# Testing substitutions in a nanobody against an Actinomycetes protein

The target was a beta-L-arabinofuranosidase domain-containing protein from Actinomycetes.

Target sequence: MVATLRVPSWAAGAAVVDRDGHRKAGPGSFSMRRRFSVGEEIHLDLPVAPRWTAADPRIDAVRGCVAVERGPLVLCVESTDIPGGPHVDHVRVDPDRPLRDDGAVTASGVLVEHTDAAWPYGQAGQRDRAGAPVRIPLVPYHSWAARGPSTMRVWLPTV

Starting nanobody, numbered sequentially along the chain: QVQLQESGGGLVQAGGSLRLSCAKSGRTLSIRRMGWFRQAPGKEREFVAAIISKLGITNYADSVKGRFTILRDKGMNTAYLQMNSLEPEDTAVYYCAALGSDPDSDPLEYFWGQGTQVTVSS

Predicted structure:
């Protein structure tokens, strides 16, 4: 008998778990040919931890930006969640630091004072910090503005 | 403590080439960006080029696109600026800059070099 499992395109770290243990399953189809016992279970473990997604560098509008996804969901920064209340354009995320997922997905980053300043931000010839460090909540894109009027951003500039 | 040291500057005739180097020394950093700025006499310091280390993306000022190339040694503490087709308007002090932090923690900080002079004669 052949059992075929569909592994979603976003699930690069998926695994099939059965009586024989764990086996990696890449995106696409995963097939098993063998005899199955009555009541035997086969599990498909999908990686639903939040992950960074890089922008296509050929697209100028999002060049050097990243997004955050969680399983099939695209996440965004919403202005109501930014400490101190600045516009979402003041956020710079740090993809070298891990995303946290402990009830809410959060990213590490900084808030910059001037959104149009050239990189690197700061006074030339001075050793300075790059904006105020923050942890920034991320919400599913389909849920933004559910708590009232706000602005949001999916493609986030990096530090 | 972290230090950035530029080298490779000098006098060159218009149309010539120079390669600047920027060596980082001191404690290990997780570097997010490295880049170059320049300051001509009587002018504000201006952006020249940068590389975003994790993304591998390079950005250039319009005035240097196609003539300058920023490069970085893999796994390393050195950035380069290859400058071709130099013009007298490229005459400036060139500064290396980096944005980074200690691995796994600490706030992000900017680090600046002391600069190296590039002079392009007509």
């Amino acid at each position: 008998m052949v059992a075929t499992l569909r592994v979603p395109s976003w699930a690069a770290g998926a695994a099939v778990v059965d009586r024989d243990g764990h086996r990696k399953a890449g995106p696409g189809s995963f097939s098993m040919r063998r005899r199955f016992s009555v009541g035997e279970e086969i599990h498909l473990d999908l990686p639903v931890a939040p992950r960074w997604t890089a922008a296509d560098p050929r697209i100028d509008a999002v060049r050097g930006c990243v997004a955050v996804e969680r399983g099939p969901l695209v996440l965004c920064v919403e202005s109501t969640d930014i400490p101190g209340g600045p516009h979402v354009d003041h956020v710079r995320v740090d993809p070298d630091r891990p995303l946290r997922d402990d009830g809410a997905v959060t990213a590490s980053g900084v808030l910059v004072e001037h959104t149009d300043a050239a990189w690197p931000y700061g006074q030339a010839g001075q050793r300075d910090r790059a904006g105020a460090p923050v942890r920034i909540p991320l919400v599913p894109y389909h849920s933004w503005a559910a708590r009232g009027p706000s602005t949001m951003r999916v493609w986030l500039p990096t530090v | 403590q972290v230090q950035l040291q530029e080298s490779g500057g000098g006098l060159v005739q218009a149309g010539g080439s120079l390669r600047l180097s920027c060596a980082k020394s001191g404690r290990t950093l997780s570097i997010r960006r490295m880049g170059w700025f320049r300051q001509a006499p009587g002018k504000e310091r201006e952006f020249v080029a940068a590389i975003i280390s994790k993304l591998g993306i390079t950005n250039y000022a319009d005035s240097v696109k196609g003539r300058f190339t920023i490069l970085r040694d893999k796994g390393m503490n050195t950035a380069y600026l290859q400058m071709n087709s130099l013009e007298p308007e490229d005459t400036a002090v060139y500064y290396c800059a980096a944005l980074g932090s200690d691995p796994d923690s600490d706030p992000l900080e900017y680090f600046w070099g002391q600069g190296t002079q590039v002079t392009v004669s007509s």

All structures and binding outcomes described here were computed, not measured.

## Trial 1

Changing the binder's tyrosine 110 to tryptophan, in CDR3, was predicted to improve binding. Tyr110 had hydrogen-bonded to the backbone of target Tyr121. Tryptophan lost that bond and some packing, but kept a backbone hydrogen bond with target Asp128 and reached target Trp119. The new aromatic contact may have outweighed the losses, and Trp110 was carried forward.

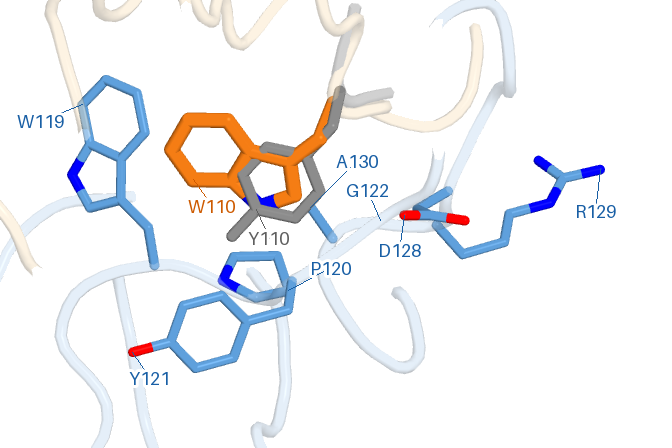
Tyrosine 110 (gray) to tryptophan (orange), with target residues including Trp119, Tyr121 and Asp128 in blue. In every panel, a dashed line is a polar contact in that particular model; the text goes by what most predictions agree on, which may be fewer bonds.

## Trial 2

Isoleucine 31 to arginine in CDR1, with tryptophan 110 to leucine, scored far below the best design so far. No reliable binding arrangement emerged. Binder Ile31 had only grazed target Asp96, whereas Trp110 had rested against target Trp119, Pro120 and Ala130. Either the added charge or the missing ring could have been responsible, and neither substitution was kept.

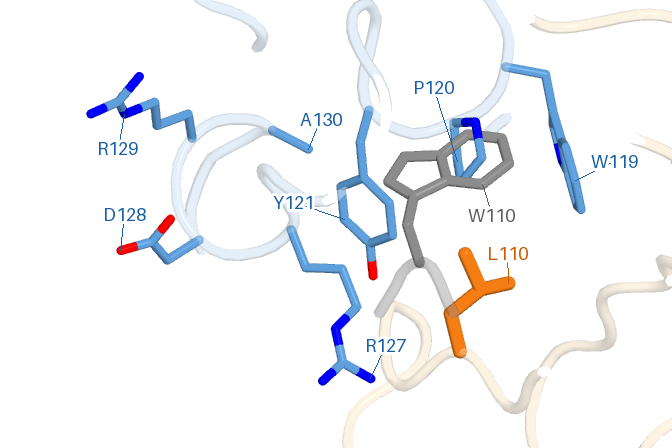
Tryptophan 110 to leucine, beside target Trp119, Pro120 and Ala130.

## Trial 3

Aspartate 102 to glutamate and tryptophan 110 to isoleucine, both in CDR3, gave a better predicted binder. Position 102 made no lasting contact in either form. Ile110 kept the backbone bond to target Asp128 and leaned on target Tyr121, while binder Arg33 and Phe47 gained contacts with target Ala118. A large ring at 110 thus appeared dispensable. Both substitutions were kept, their separate contributions unknown.

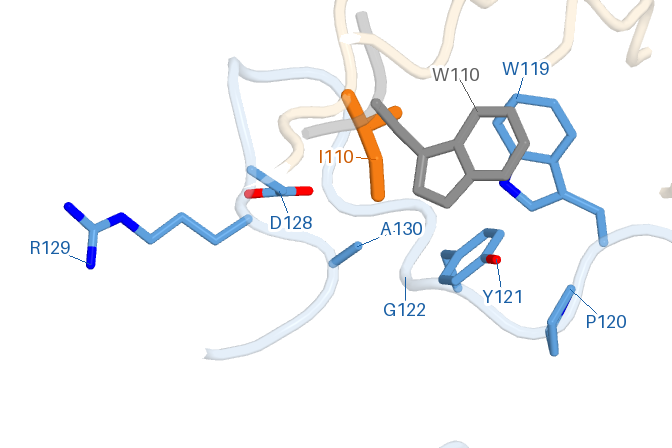
Tryptophan 110 to isoleucine, near target Trp119, Tyr121 and Asp128.

## Trial 4

Lysine 54 to serine, in CDR2, was predicted to be harmless but brought no gain. Lys54 had formed a salt bridge with target Asp96, which the short serine hardly reached. That bridge seemed expendable, perhaps because binder Arg32 also paired with the same aspartate. Lysine stayed.

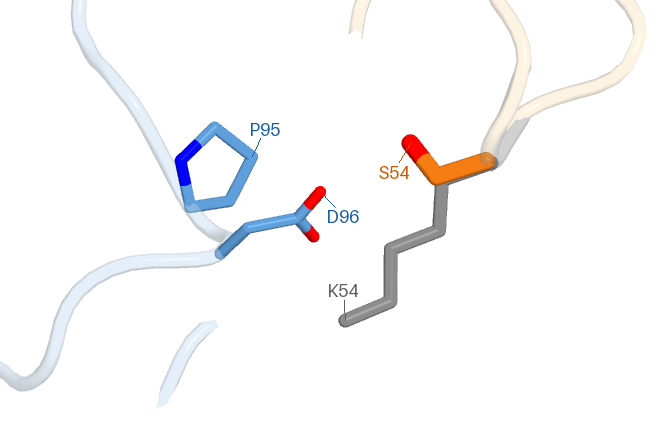
Lysine 54 to serine, next to target Pro95 and Asp96.

## Trial 5

Two CDR1 substitutions, arginine 32 to serine and arginine 33 to lysine, were together predicted to impair binding severely. Arg32 had formed salt bridges with target Asp94 and Asp96, and Arg33 had hydrogen-bonded to the target backbone at Ala118, Thr158 and Val159. Serine lacks the charge, and lysine cannot spread hydrogen bonds as widely as arginine. Either loss might explain why the variant could not be placed with confidence. Both arginines stayed.

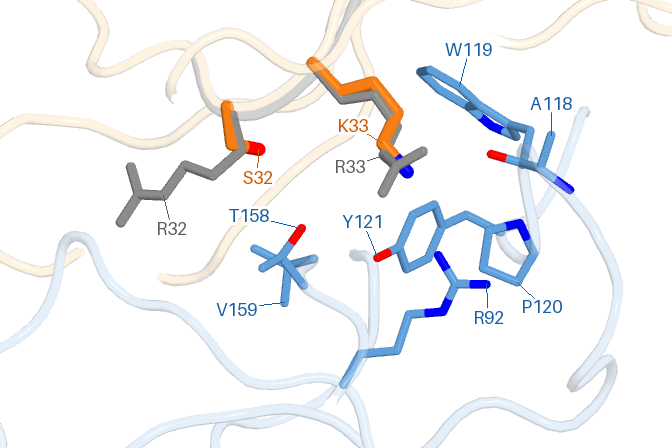
Arginine 32 to serine and arginine 33 to lysine, overlaid on the earlier design's pose near target Ala118, Trp119, Thr158 and Val159.

## Trial 6

Isoleucine 57 to serine in CDR2, with leucine 108 to isoleucine in CDR3, scored about level with the best design so far. Ser57 traded packing against target Pro57, Arg63 and Gly64 for a hydrogen bond to that glycine's backbone. Ile108 preserved the backbone bond with target Ala130 and the contact with target Val159. Both sites seemed tolerant, although opposing effects could have cancelled. The pair was not adopted.

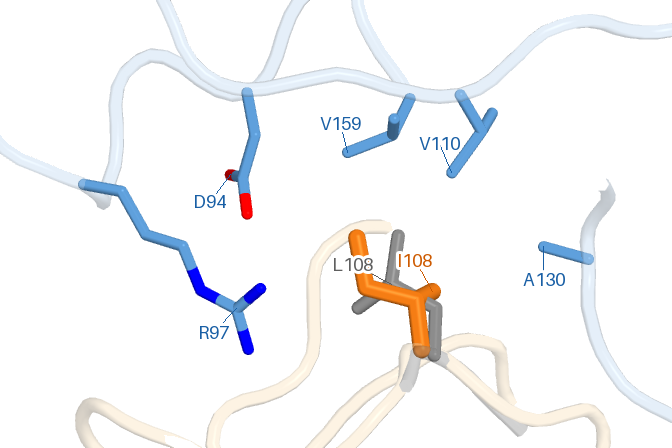
Leucine 108 to isoleucine, among target Asp94, Ala130 and Val159.

## Trial 7

On its own, arginine 33 to tryptophan made a far poorer predicted binder. The modelling found no dependable complex. Arg33 had lain against target Trp119 while donating hydrogen bonds to the nearby target backbone, a network that a bulky, rigid indole probably could not reproduce. Arginine was retained.

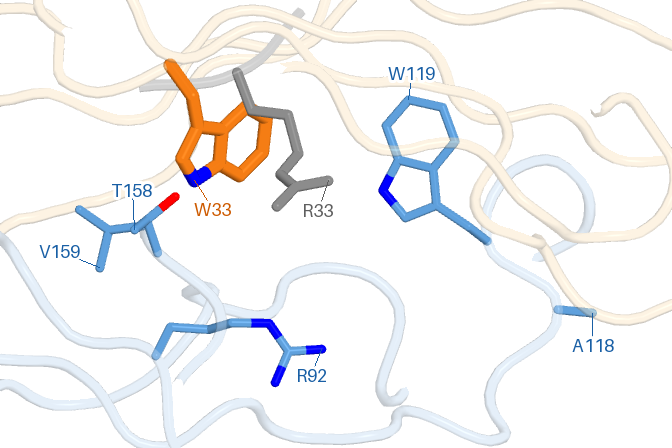
Arginine 33 to tryptophan, with target Ala118, Trp119, Thr158 and Val159.

## Trial 8

Leucine 99 to methionine and serine 101 to asparagine, both in CDR3, were predicted to be very harmful together. Leu99 had nestled against target Tyr121, Ala130 and Val159, while Ser101 had only brushed target Arg97. Branched leucine may have fitted that nonpolar patch better than the longer methionine, but with two substitutions and no trustworthy structure, the cause remained open. Both were dropped.

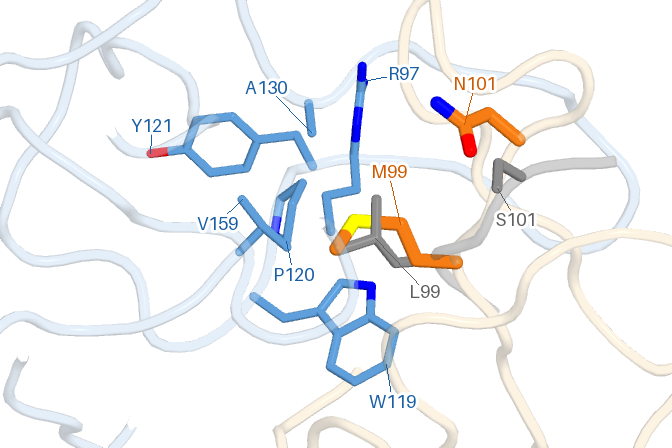
Leucine 99 to methionine and serine 101 to asparagine, near target Arg97, Tyr121, Ala130 and Val159.

## Trial 9

A variant combining lysine 54 to leucine with leucine 99 to histidine scored far below the best design so far. Its position on the target was uncertain, and it was discarded. Losing the salt bridge to target Asp96 had cost little in trial 4, so a polar histidine facing target Tyr121 and Val159 was the likelier problem, although leucine at 54 was never tested alone.

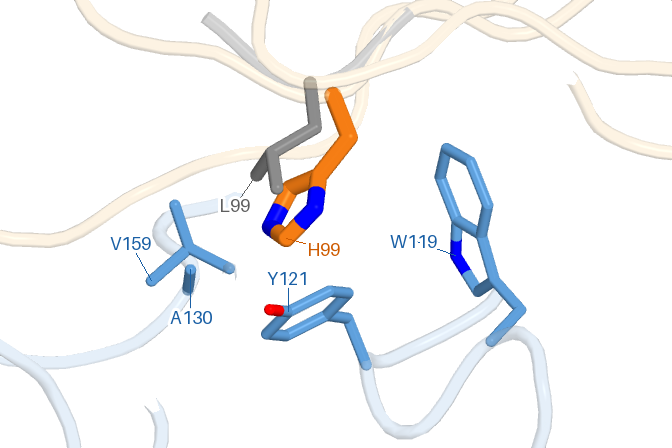
Leucine 99 to histidine, overlaid on the earlier design's pose beside target Tyr121, Ala130 and Val159.

## Trial 10

Pairing leucine 99 to tyrosine with leucine 108 to isoleucine was predicted to impair binding greatly. No convincing complex resulted. Both leucines had touched target Val159, but Ile108 had appeared tolerable in trial 6. This suggested, without isolating it, that tyrosine was too large or too polar for the space at 99. Both leucines remained.

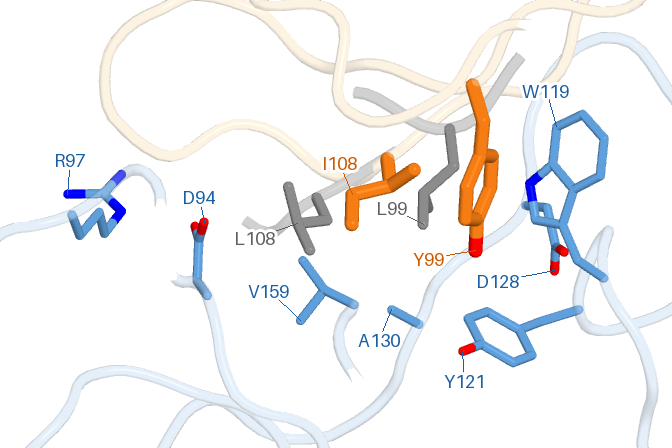
Leucine 99 to tyrosine and leucine 108 to isoleucine, with target Tyr121, Ala130 and Val159.

## Trial 11

Serine 53 to glycine in CDR2, with proline 107 to aspartate in CDR3, was predicted to be helpful. Position 53 had no consistent contact before or after. Pro107 had simply rested against target Arg129, whereas Asp107 formed a salt bridge with it, and binder Asp104 and Asp106 gained salt bridges with target Arg97. Closer charge matching plausibly helped, though glycine's flexibility may also have contributed. This variant became the best design so far.

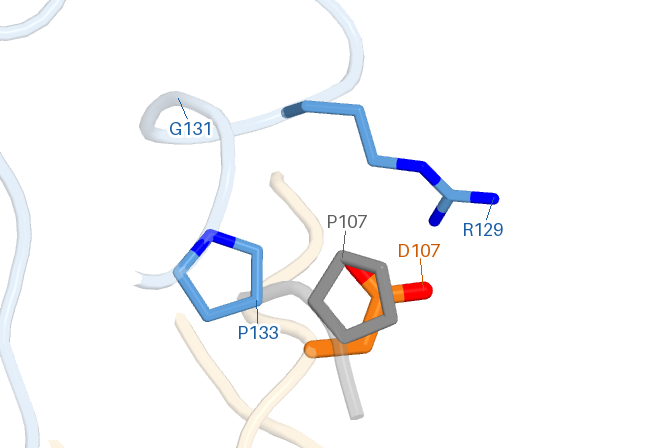
Proline 107 to aspartate, beside target Arg129, Gly131 and Pro133.

## Trial 12

Arginine 32 to tyrosine, with isoleucine 110 to valine, yielded a much poorer predicted binder. Tyrosine could not replace the salt bridges to target Asp94 and Asp96, and valine offered less surface to target Tyr121 and the stretch from Arg127 to Arg129. Either might have mattered, but there was no reliable structure to inspect. Neither was kept.

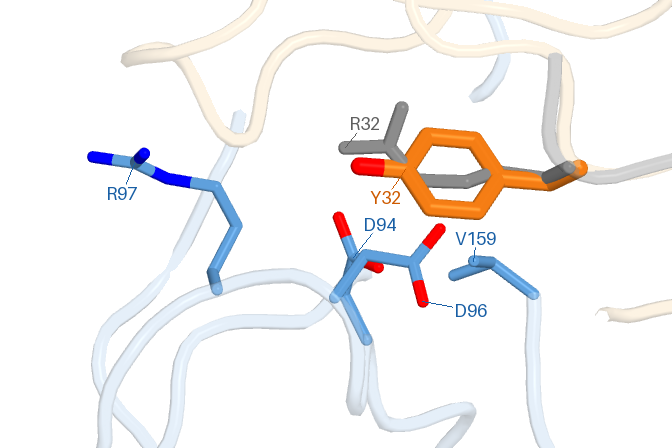
Arginine 32 to tyrosine, overlaid on the earlier design's pose near target Asp94, Asp96 and Val159.

## Trial 13

With arginine 32 changed to serine and leucine 99 to methionine, the nanobody scored far below the best design so far. It found no clear position on the target and was set aside. The pair removed the charge facing target Asp94 and Asp96 and reshaped the side chain facing target Tyr121 and Val159. Each substitution had appeared in an earlier harmful pair, but neither was tried alone.

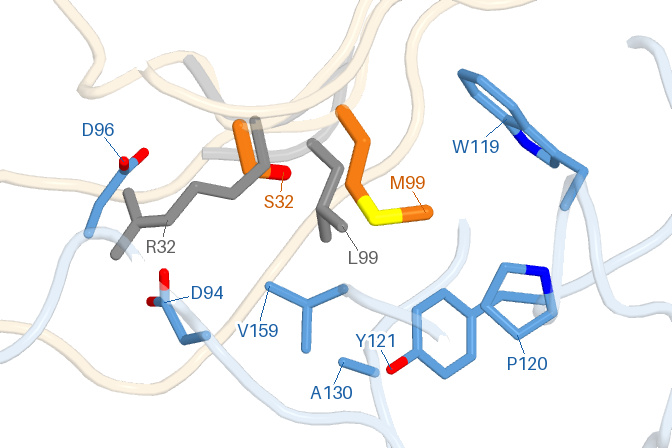
Arginine 32 to serine and leucine 99 to methionine, with target Asp94, Asp96, Tyr121 and Val159.

## Trial 14

Asparagine 59 to threonine, in CDR2, left predicted binding essentially unchanged. By this stage Asn59 only skimmed target Arg63 and Ala118, and threonine just reached the latter. Exchanging small polar residues at so loose a contact probably altered little. Asparagine stayed.

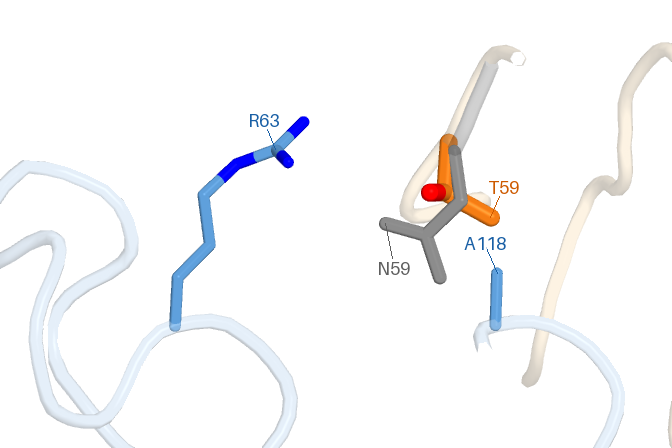
Asparagine 59 to threonine, near target Arg63 and Ala118.

## Trial 15

Glycine 35 to arginine in CDR1, with aspartate 104 to glycine in CDR3, was predicted to be strongly harmful. No credible complex was obtained. Gly35 had lightly touched target Trp119, where a long, charged side chain may have lacked room, and glycine at 104 could not keep the salt bridge to target Arg97. The effects could not be separated, and both substitutions were rejected.

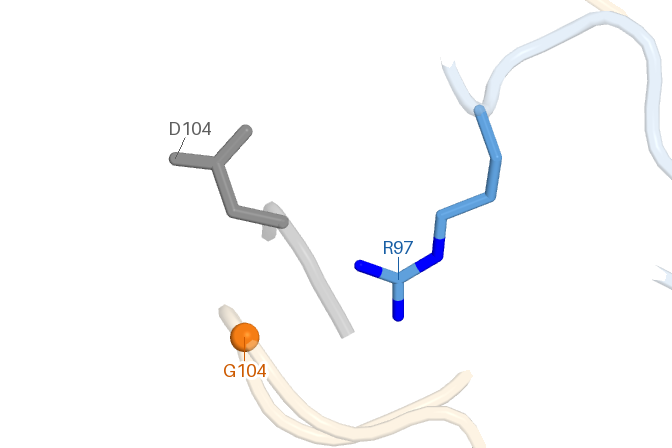
Aspartate 104 to glycine, beside target Arg97.

## The final design and what the predictions favored

The best design overall came from trial 11 and scored far above the starting nanobody. It carried serine 53 to glycine, aspartate 102 to glutamate, proline 107 to aspartate and tyrosine 110 to isoleucine.

Final sequence: QVQLQESGGGLVQAGGSLRLSCAKSGRTLSIRRMGWFRQAPGKEREFVAAIIGKLGITNYADSVKGRFTILRDKGMNTAYLQMNSLEPEDTAVYYCAALGSEPDSDDLEIFWGQGTQVTVSS

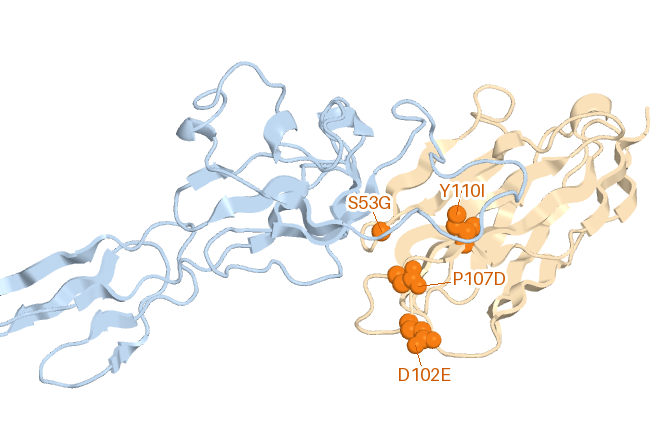
The whole final complex, with the target pale blue, the binder pale orange and the side chains that differ from the start as orange spheres.

In CDR1, the predictions favored arginine at 32, to pair with target Asp94 and Asp96, and at 33, to lie against target Trp119 and hydrogen-bond to the nearby backbone. The framework's Phe37 and Phe47 also met that tryptophan, though they were never varied.

In CDR3, they favored leucine at 99 against target Tyr121 and Val159, and acidic residues at 104, 106 and 107 facing target Arg97 and Arg129. Hydrophobic residues suited 108 and 110, whose backbones bonded to target Ala130 and Asp128. Binder positions 54, 57 and 59 appeared to accept small polar side chains without benefit.

The clearest thing to avoid was tryptophan at 33. On the evidence of paired substitutions, the predictions also discouraged removing the charge at 32, replacing Leu99, and adding bulk at 35 while giving up the acid at 104.